The surface this binder covers is a stretch of helices with aromatic side chains set among acidic and basic ones. It belongs to a nucleotidyltransferase substrate binding protein from Alphaproteobacteria, and the binder is an 82-residue minibinder that meets it with two helices. All structures and outcomes here are computed predictions, untested by experiment.

Target sequence: MEIQFWKDYYESLGQAIIRLAEVMRHEDLEKNDYMQDAAIQRFEFVIELFWKVLKKILAYEKIEATTPRDVLNKSFQYNLIDDEKAWLSMLDDRNNTSHVYKQEDAKRVFEHIKAYLPIFEASYQKLKNKYKL

Starting design: SEEEEARREFFVYRQIVRIAFTKIIRALLDAAFAGDDDDGDLEANMMLIKLAFIVQDISGKYNKEITEAFEEEMRKEREAAQ

A model of the two together, with the target as the first chain:
């Protein structure tokens, strides 16, 4: 349950990041509404998977965390992620994706996702190095 | 025009399909992450995540297929009217 449980979620997280990166660099993204939906959904997948992985790591370290915000605060405190402000902004953007029916909101979310992608990649690698994943 | 009407009807159909796919994918995502730390659900949750990606890929392929079929039908109708 312990290490192998994380490993499965961690591997899924890696695939989710790859798929997000693929759609975000697609030349038709701005013209294809289904592809835009996919980008937002993949962003949601990445956030949910990161939250699950971080929560599992905190539990392994015997640190209780229940809400998404609490998991992020504690993950920063225990040096699992850097840049707490960026991660809290990602959480706000994830909450807004359930209401992305206005074109302006979608466009803003895409610009934010482009900025978040290197942070996802760096944080993924940090966890790999720290836990030998 | 007849073509303008057909395009409007096709757009409505596409949006209905788009909404249906989005609802399915969200339901799969919500189900995959609804569980607590209960390891009894691990394999099911992993499968739900995989299914969400599969359905997303299907939605893109279906959108491409119906769009190509519609444009081919419009092209044939224009040629028949000449």
């Amino acid at each position: 349950m312990e290490i192998q449980f994380w490993k499965d979620y961690y591997e899924s997280l890696g695939q989710a990041i790859i798929r997000l990166a693929e759609v975000m660099r697609h030349e038709d993204l701005e013209k294809n509404d289904y592809m835009q939906d996919a980008a937002i959904q993949r962003f949601e997948f990445v956030i949910e998977l990161f939250w699950k992985v971080l929560k599992k790591i905190l539990a392994y370290e015997k640190i209780e965390a229940t809400t998404p915000r609490d998991v992020l605060n504690k993950s920063f405190q225990y040096n699992l992620i850097d840049d707490e402000k960026a991660w809290l902004s990602m959480l706000d953007d994830r909450n807004n994706t359930s209401h992305v029916y206005k074109q302006e909101d979608a466009k803003r979310v895409f610009e934010h996702i482009k900025a978040y992608l290197p942070i996802f990649e760096a944080s993924y690698q940090k966890l790999k190095n720290k836990y030998k994943l | 025009s007849e073509e303008e009407e057909a395009r409007r009807e096709f757009f409505v159909y596409r949006q209905i399909v788009r909404i249906a796919f989005t609802k399915i994918i969200r339901a799969l995502l919500d189900a995959a992450f609804a569980g607590d730390d209960d390891d009894g659900d691990l394999e099911a949750n992993m499968m739900l995540i995989k299914l969400a990606f599969i359905v997303q890929d299907i939605s893109g392929k279906y959108n491409k297929e119906i769009t190509e079929a519609f444009e081919e039908e419009m092209r044939k109708e224009r040629e028949a009217a000449q």

Each mutant is made from, and compared with, the best design so far, and its replacements are kept only where stated. Residues are the binder's unless marked as the target's.

In which direction, if any, does Ile49→Leu change binding?

Prediction: No directional change. Ile49, on the second helix, only grazes target Tyr9 and Leu49, whereas leucine rests against target Phe45 and Leu49. Packing is lost elsewhere, including that of Ile25 against target Phe45, which may cancel the gain.

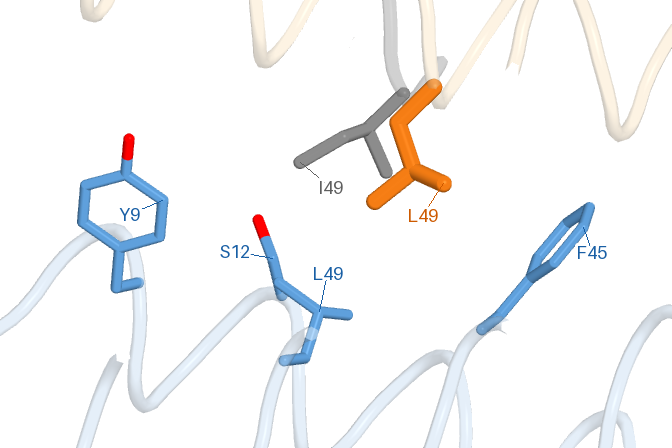
Ile49→Leu beside target Tyr9, Phe45 and Leu49, with the old side chain gray, the new one orange and target residues blue. In every panel, a dashed line is a polar contact in that particular model; the discussion ignores those that don't recur across predictions.

Is Gln15→Asp + Leu42→Phe expected to increase affinity?

Prediction: No; a decrease is expected. Phe42 extends its reach from target Tyr9 to target Phe5 and Asp8, but position 15 trades a hydrogen bond with target Asp33 for a like charge beside it. Repulsion is a plausible cause, though neither replacement is tested alone.

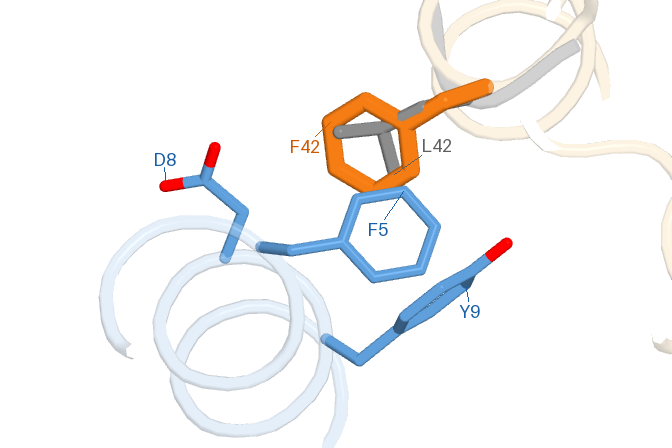
Leu42→Phe beside target Phe5, Asp8 and Tyr9.

Which way does binding move with Arg14→Tyr?

Prediction: Downward. On the first helix, tyrosine preserves arginine's contacts with target Tyr34 but turns a salt bridge with target Asp33 into a hydrogen bond. This acidic spot appears to prefer a positive partner.

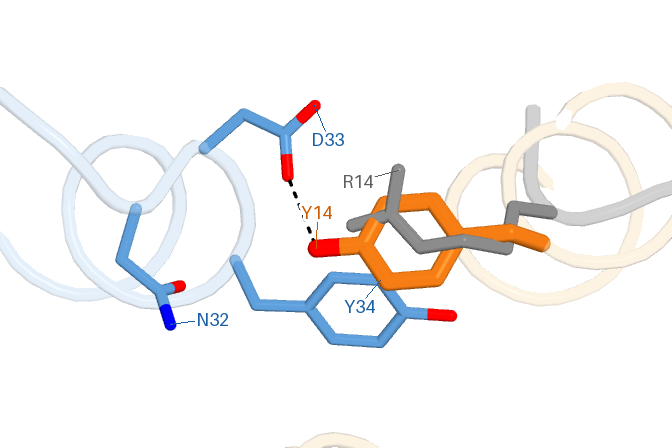
Arg14→Tyr beside target Asn32, Asp33 and Tyr34.

Does Phe21→Val + Asn63→Leu hurt or help binding?

Prediction: It hurts. Position 21 loses its faint contact with target Tyr34, while Leu63 lies against that ring as asparagine does. Arg14 also lets go of the ring, and Gln15 loses its hydrogen bond to target Asp33.

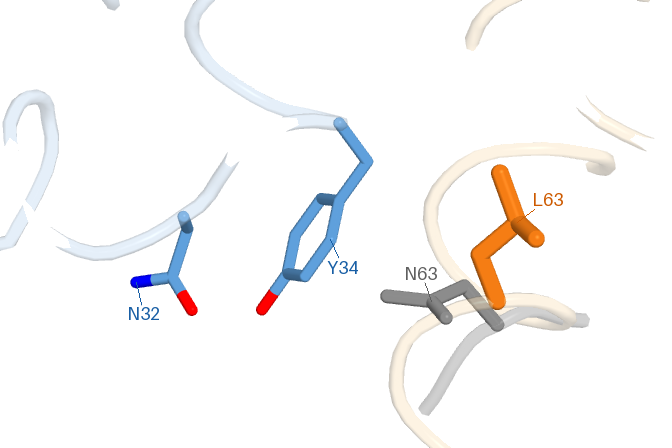
Asn63→Leu beside target Asn32 and Tyr34.

Up, down or flat: how does Asn63→Leu alone affect binding?

Prediction: Down. Leucine still touches target Tyr34, yet the same Arg14 and Gln15 contacts disappear. This replacement is therefore enough for a predicted loss, perhaps because a nonpolar side chain unsettles the polar network around the ring.

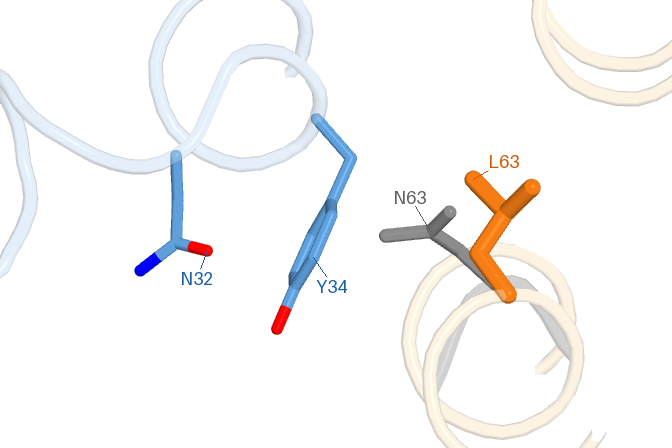
Asn63→Leu on its own, with target Asn32 and Tyr34.

Is Ile16→Leu + Ile66→Ser a neutral change for binding?

Prediction: No, it's beneficial, and both replacements are carried forward. Neither position has a lasting contact with the target, before or after. Elsewhere, Tyr62 settles against target Tyr34 and Asn63 hydrogen-bonds to target Asn32, while Gln15 and Leu29 lose contacts. The benefit seems indirect and cannot be assigned to either replacement.

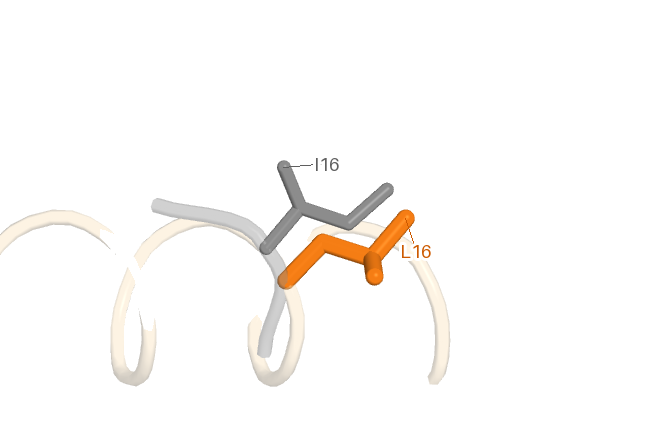
Ile16→Leu, with no target residue near enough to draw.

In which direction, if any, does Ala52→Lys + Asp57→Glu change binding?

Prediction: Binding deteriorates sharply. Position 52 still meets target Phe45, and position 57 still pairs with target Arg19, but the binder shifts and Arg14 loses its hold on target Asp33 and Tyr34. The longer side chains may crowd a closely fitted spot.

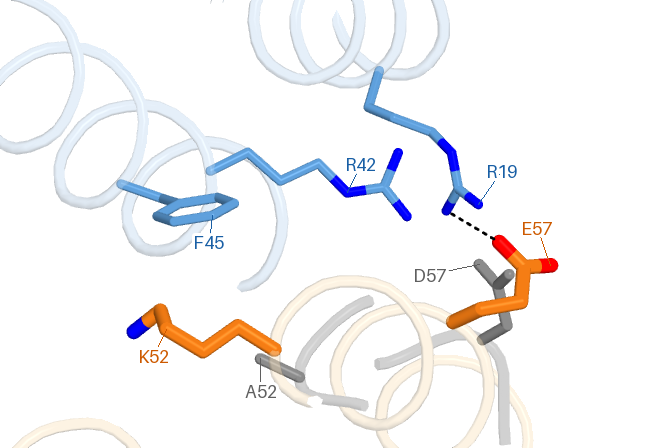
Ala52→Lys + Asp57→Glu beside target Arg19, Arg42 and Phe45.

Is Asn45→Ser + Phe53→Leu expected to increase affinity?

Prediction: No; no change is expected. Position 45 exchanges a glancing contact with target Tyr9 for a hydrogen bond to target Lys52. Leu53 keeps target Arg19 and Phe45 and swaps target Ala16 for target Arg42, suggesting that a ring is dispensable here.

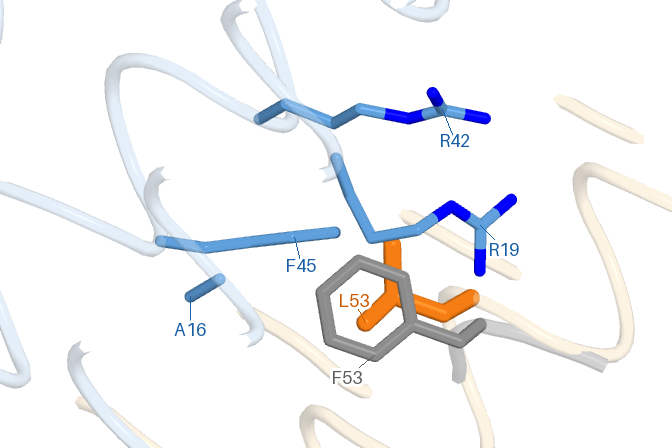
Phe53→Leu among target Ala16, Arg19, Arg42 and Phe45.

Which way does binding move with Arg18→Leu + Asp37→Gln?

Prediction: Steeply downward. Arg18 forms salt bridges with target Asp33 and Asp37, and the binder's own Asp37, in the loop, pairs with target Lys56. Neither uncharged successor holds the target, and the binder moves, losing Arg14 contacts too. Lost charge pairing is the likely cause, though each replacement's share is unknown.

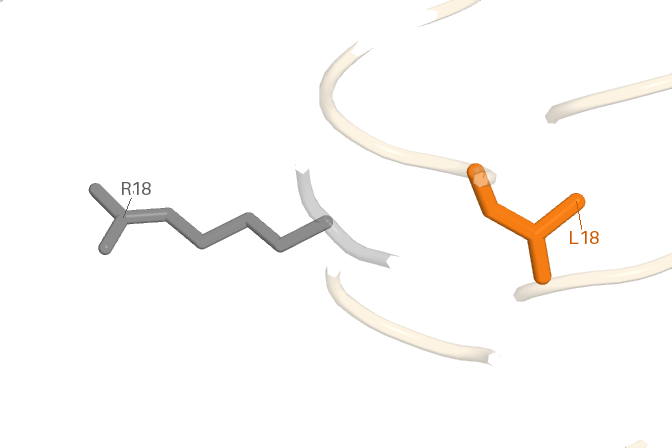
Arg18→Leu, with the old binder overlaid on the new pose and no target residue near enough to draw.

Does Gly60→Glu hurt or help binding?

Prediction: It helps, and Glu60 joins the best design so far. Where glycine offers no side chain, glutamate reaches from the second helix to form salt bridges with target Arg19 and Arg42 and lean on target Ala38. An acid probably suits this basic patch. The binder also resettles: Phe11 meets target Tyr101, Lys102 and Gln103, and Arg18 leaves target Asp33 to pair with target Glu44.

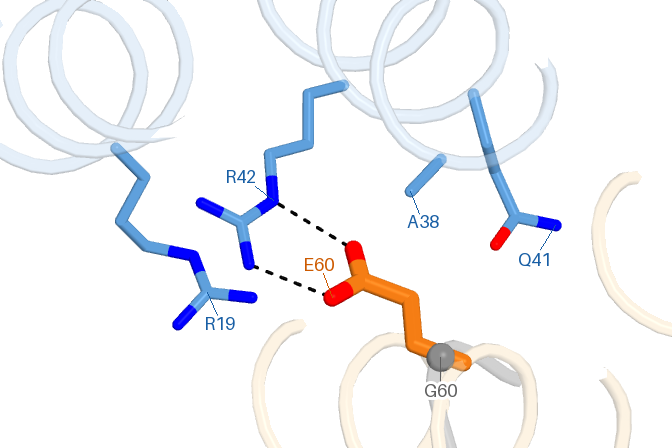
Gly60→Glu beside target Arg19, Ala38 and Arg42, with the old binder overlaid on the new pose.

Up, down or flat: how does Asp39→Gln affect binding?

Prediction: Flat. This loop position loses its hydrogen bond to target Tyr9 and finds no new partner, so the bond appears to contribute little.

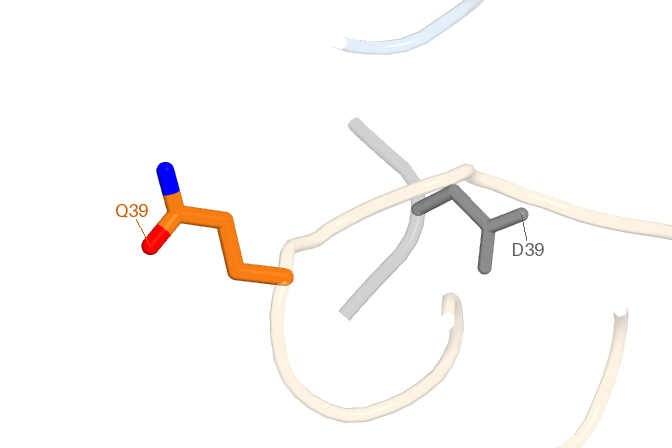
Asp39→Gln, with the old binder overlaid on the new pose and no target residue within drawing range.

Is Arg26→Lys a neutral change for binding?

Prediction: Yes, neutral. Lysine stays against target Glu48 without arginine's salt bridge, but it also avoids the like charge of target Arg94. The lost attraction and relieved repulsion may balance.

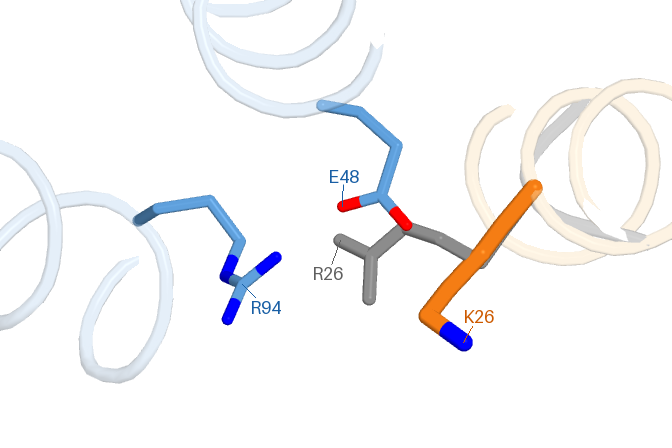
Arg26→Lys beside target Glu48 and Arg94.

In which direction, if any, does Arg14→Asp + Phe33→Leu change binding?

Prediction: Binding deteriorates. Position 14 forfeits its salt bridges with target Asp33 and Asp37. Leu33 stays on the surface and gains target Glu48, but no longer reaches target Val53 or Lys56. Either could matter, though the charge reversal fits the earlier loss with Arg14→Tyr.

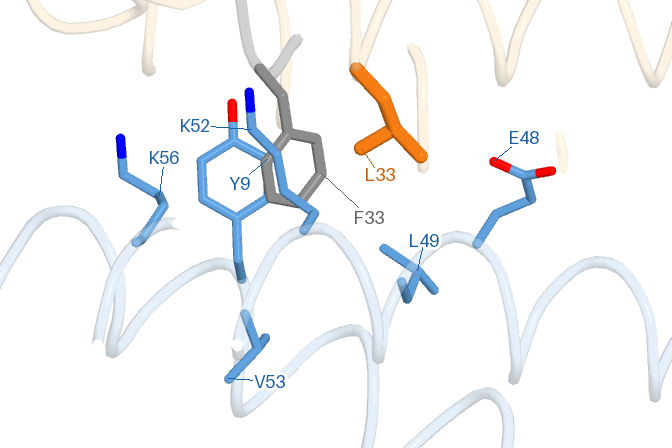
Phe33→Leu among target Tyr9, Glu48, Leu49, Lys52, Val53 and Lys56.

Is Leu42→Met + Glu68→Asp expected to increase affinity?

Prediction: No; it should stay about the same. Methionine retains leucine's contact with target Tyr9 but not target Asp8, and the shorter Asp68 no longer brushes target Tyr34. Those lost contacts look peripheral.

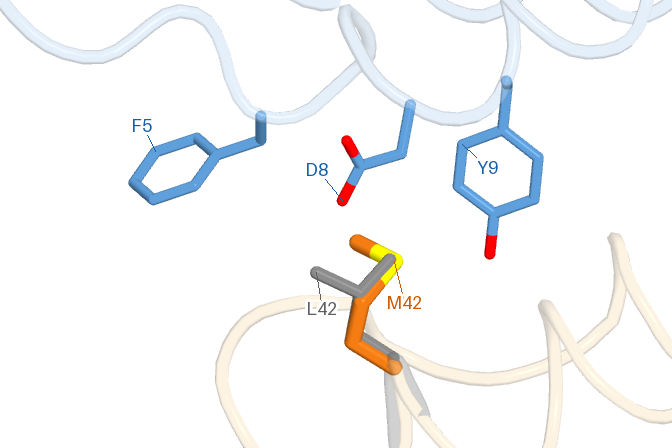
Leu42→Met beside target Phe5, Asp8 and Tyr9.

Which way does binding move with Phe33→Met?

Prediction: Nowhere; it stays flat. Methionine covers target Tyr9, Leu49, Lys52, Val53 and Lys56, just as phenylalanine does. A long, flexible, nonpolar side chain can apparently stand in for the ring.

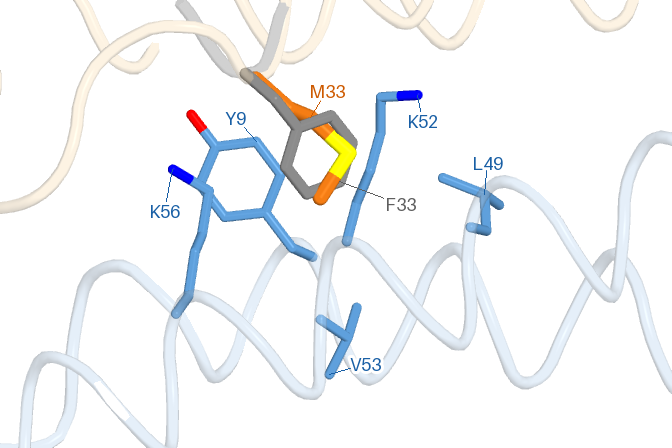
Phe33→Met among target Tyr9, Leu49, Lys52, Val53 and Lys56.

Does Thr22→Tyr + Glu60→Thr hurt or help binding?

Prediction: It hurts. The bulky Tyr22 lies against target Ser98, giving up threonine's hydrogen bonds to target Gln41 and Glu44. The short, uncharged Thr60 loses the salt bridges to target Arg19 and Arg42, and Phe11 and Val12 part from target Tyr101. Both replacements remove polar links, so either may be responsible.

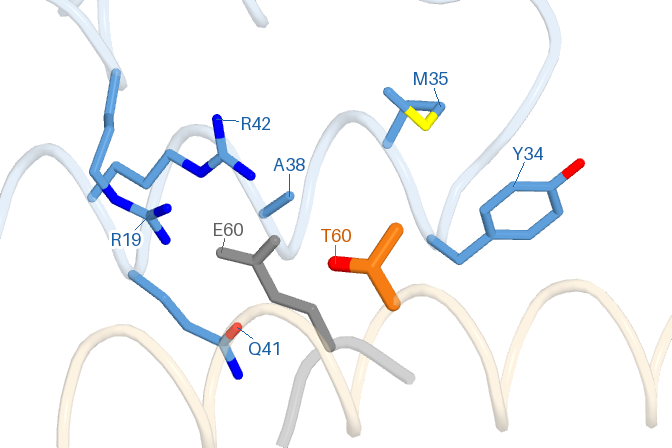
Glu60→Thr near target Arg19, Tyr34, Ala38 and Arg42.

Up, down or flat: how does Asp57→Met affect binding?

Prediction: Flat. A salt bridge with target Arg19 dwindles to a light touch. Glu60 also pairs with that arginine, which may make Asp57 redundant.

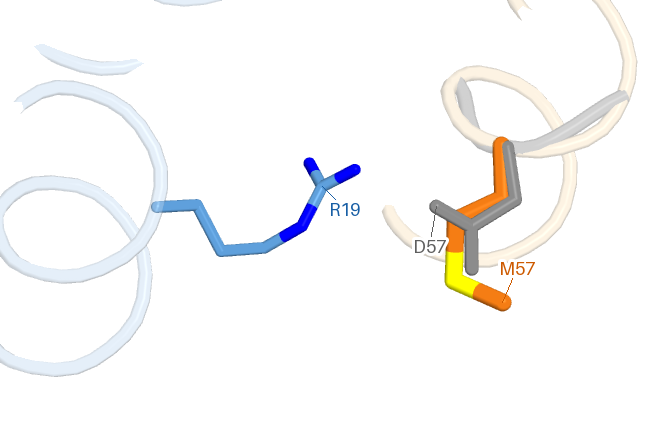
Asp57→Met beside target Arg19.

Is Glu68→Asp alone a neutral change for binding?

Prediction: Yes, neutral. Shortening the acid removes only a marginal contact with target Tyr34, in agreement with the mutant that combines it with Leu42→Met.

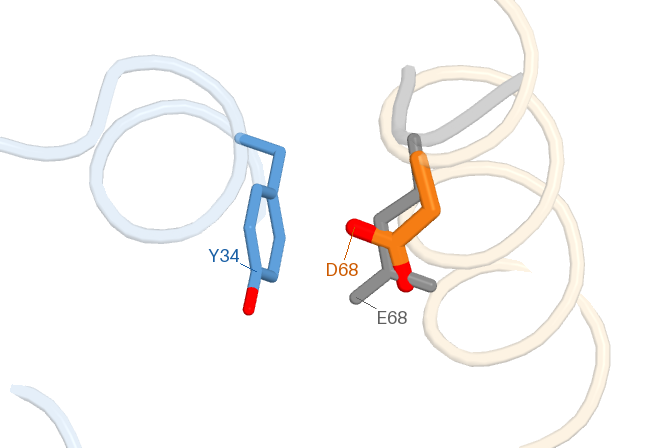
Glu68→Asp near target Tyr34.

In which direction, if any, does Asp30→Glu change binding?

Prediction: No directional change. Either acid pairs with target Lys52 while sitting near the like charge of target Glu48, so the extra length seems to leave the balance intact.

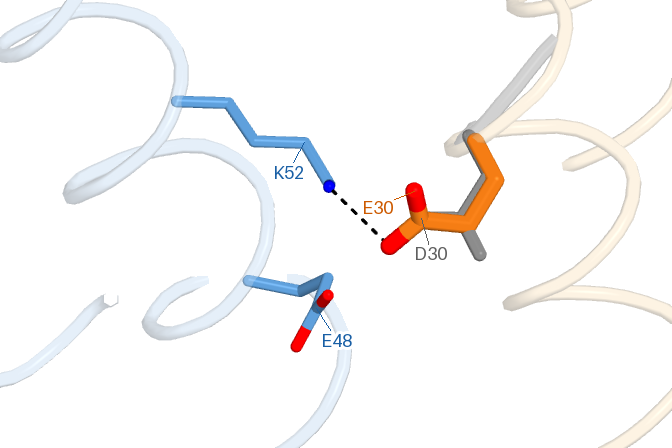
Asp30→Glu beside target Glu48 and Lys52.

Which design comes out best overall?

The one carrying Ile16→Leu + Gly60→Glu + Ile66→Ser, which is predicted to bind far better than the start, with a confidently modelled interface.

Final design: SEEEEARREFFVYRQLVRIAFTKIIRALLDAAFAGDDDDGDLEANMMLIKLAFIVQDISEKYNKESTEAFEEEMRKEREAAQ

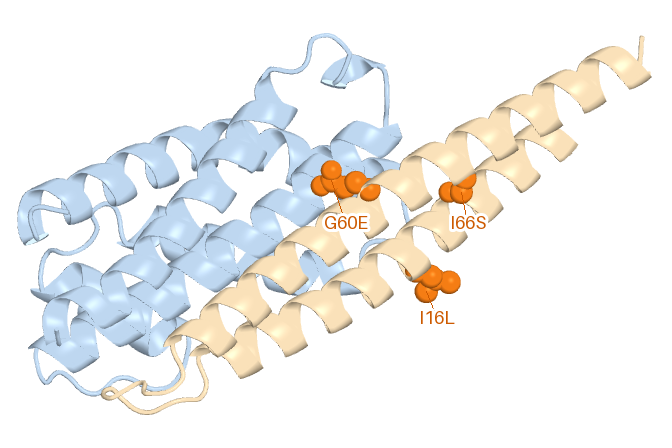
The final complex, with the target pale blue, the binder pale orange and side chains that differ from the start as orange spheres.

What does this target want from a binder?

The predictions favor matched charges around a nonpolar core: an acid at position 60 facing target Arg19 and Arg42, and arginines at 14 and 18 facing target Asp33, Asp37 and Glu44. Polar Thr22 and Gln56 add hydrogen bonds around target Gln41.

In the modelled core, Ile25, Leu29, Ala52 and Phe53 surround target Phe45, while Phe33, Leu42, Met46 and Ile49 cover target Tyr9. Similar nonpolar side chains are tolerated at 33, 42, 49 and 53. Phe11, Val12, Leu16 and Ile19 extend the interface to target Tyr101, whereas the acids at 39 and 57 appear expendable in the final design.

The predictions disfavor tyrosine at 14 and leucine at 63. Less certainly, because the evidence comes from paired replacements, they also argue against acids at 14 or 15, losing the charges at 18 and 37 or at 60, a bulky ring at 22, and lengthening 52 and 57 together.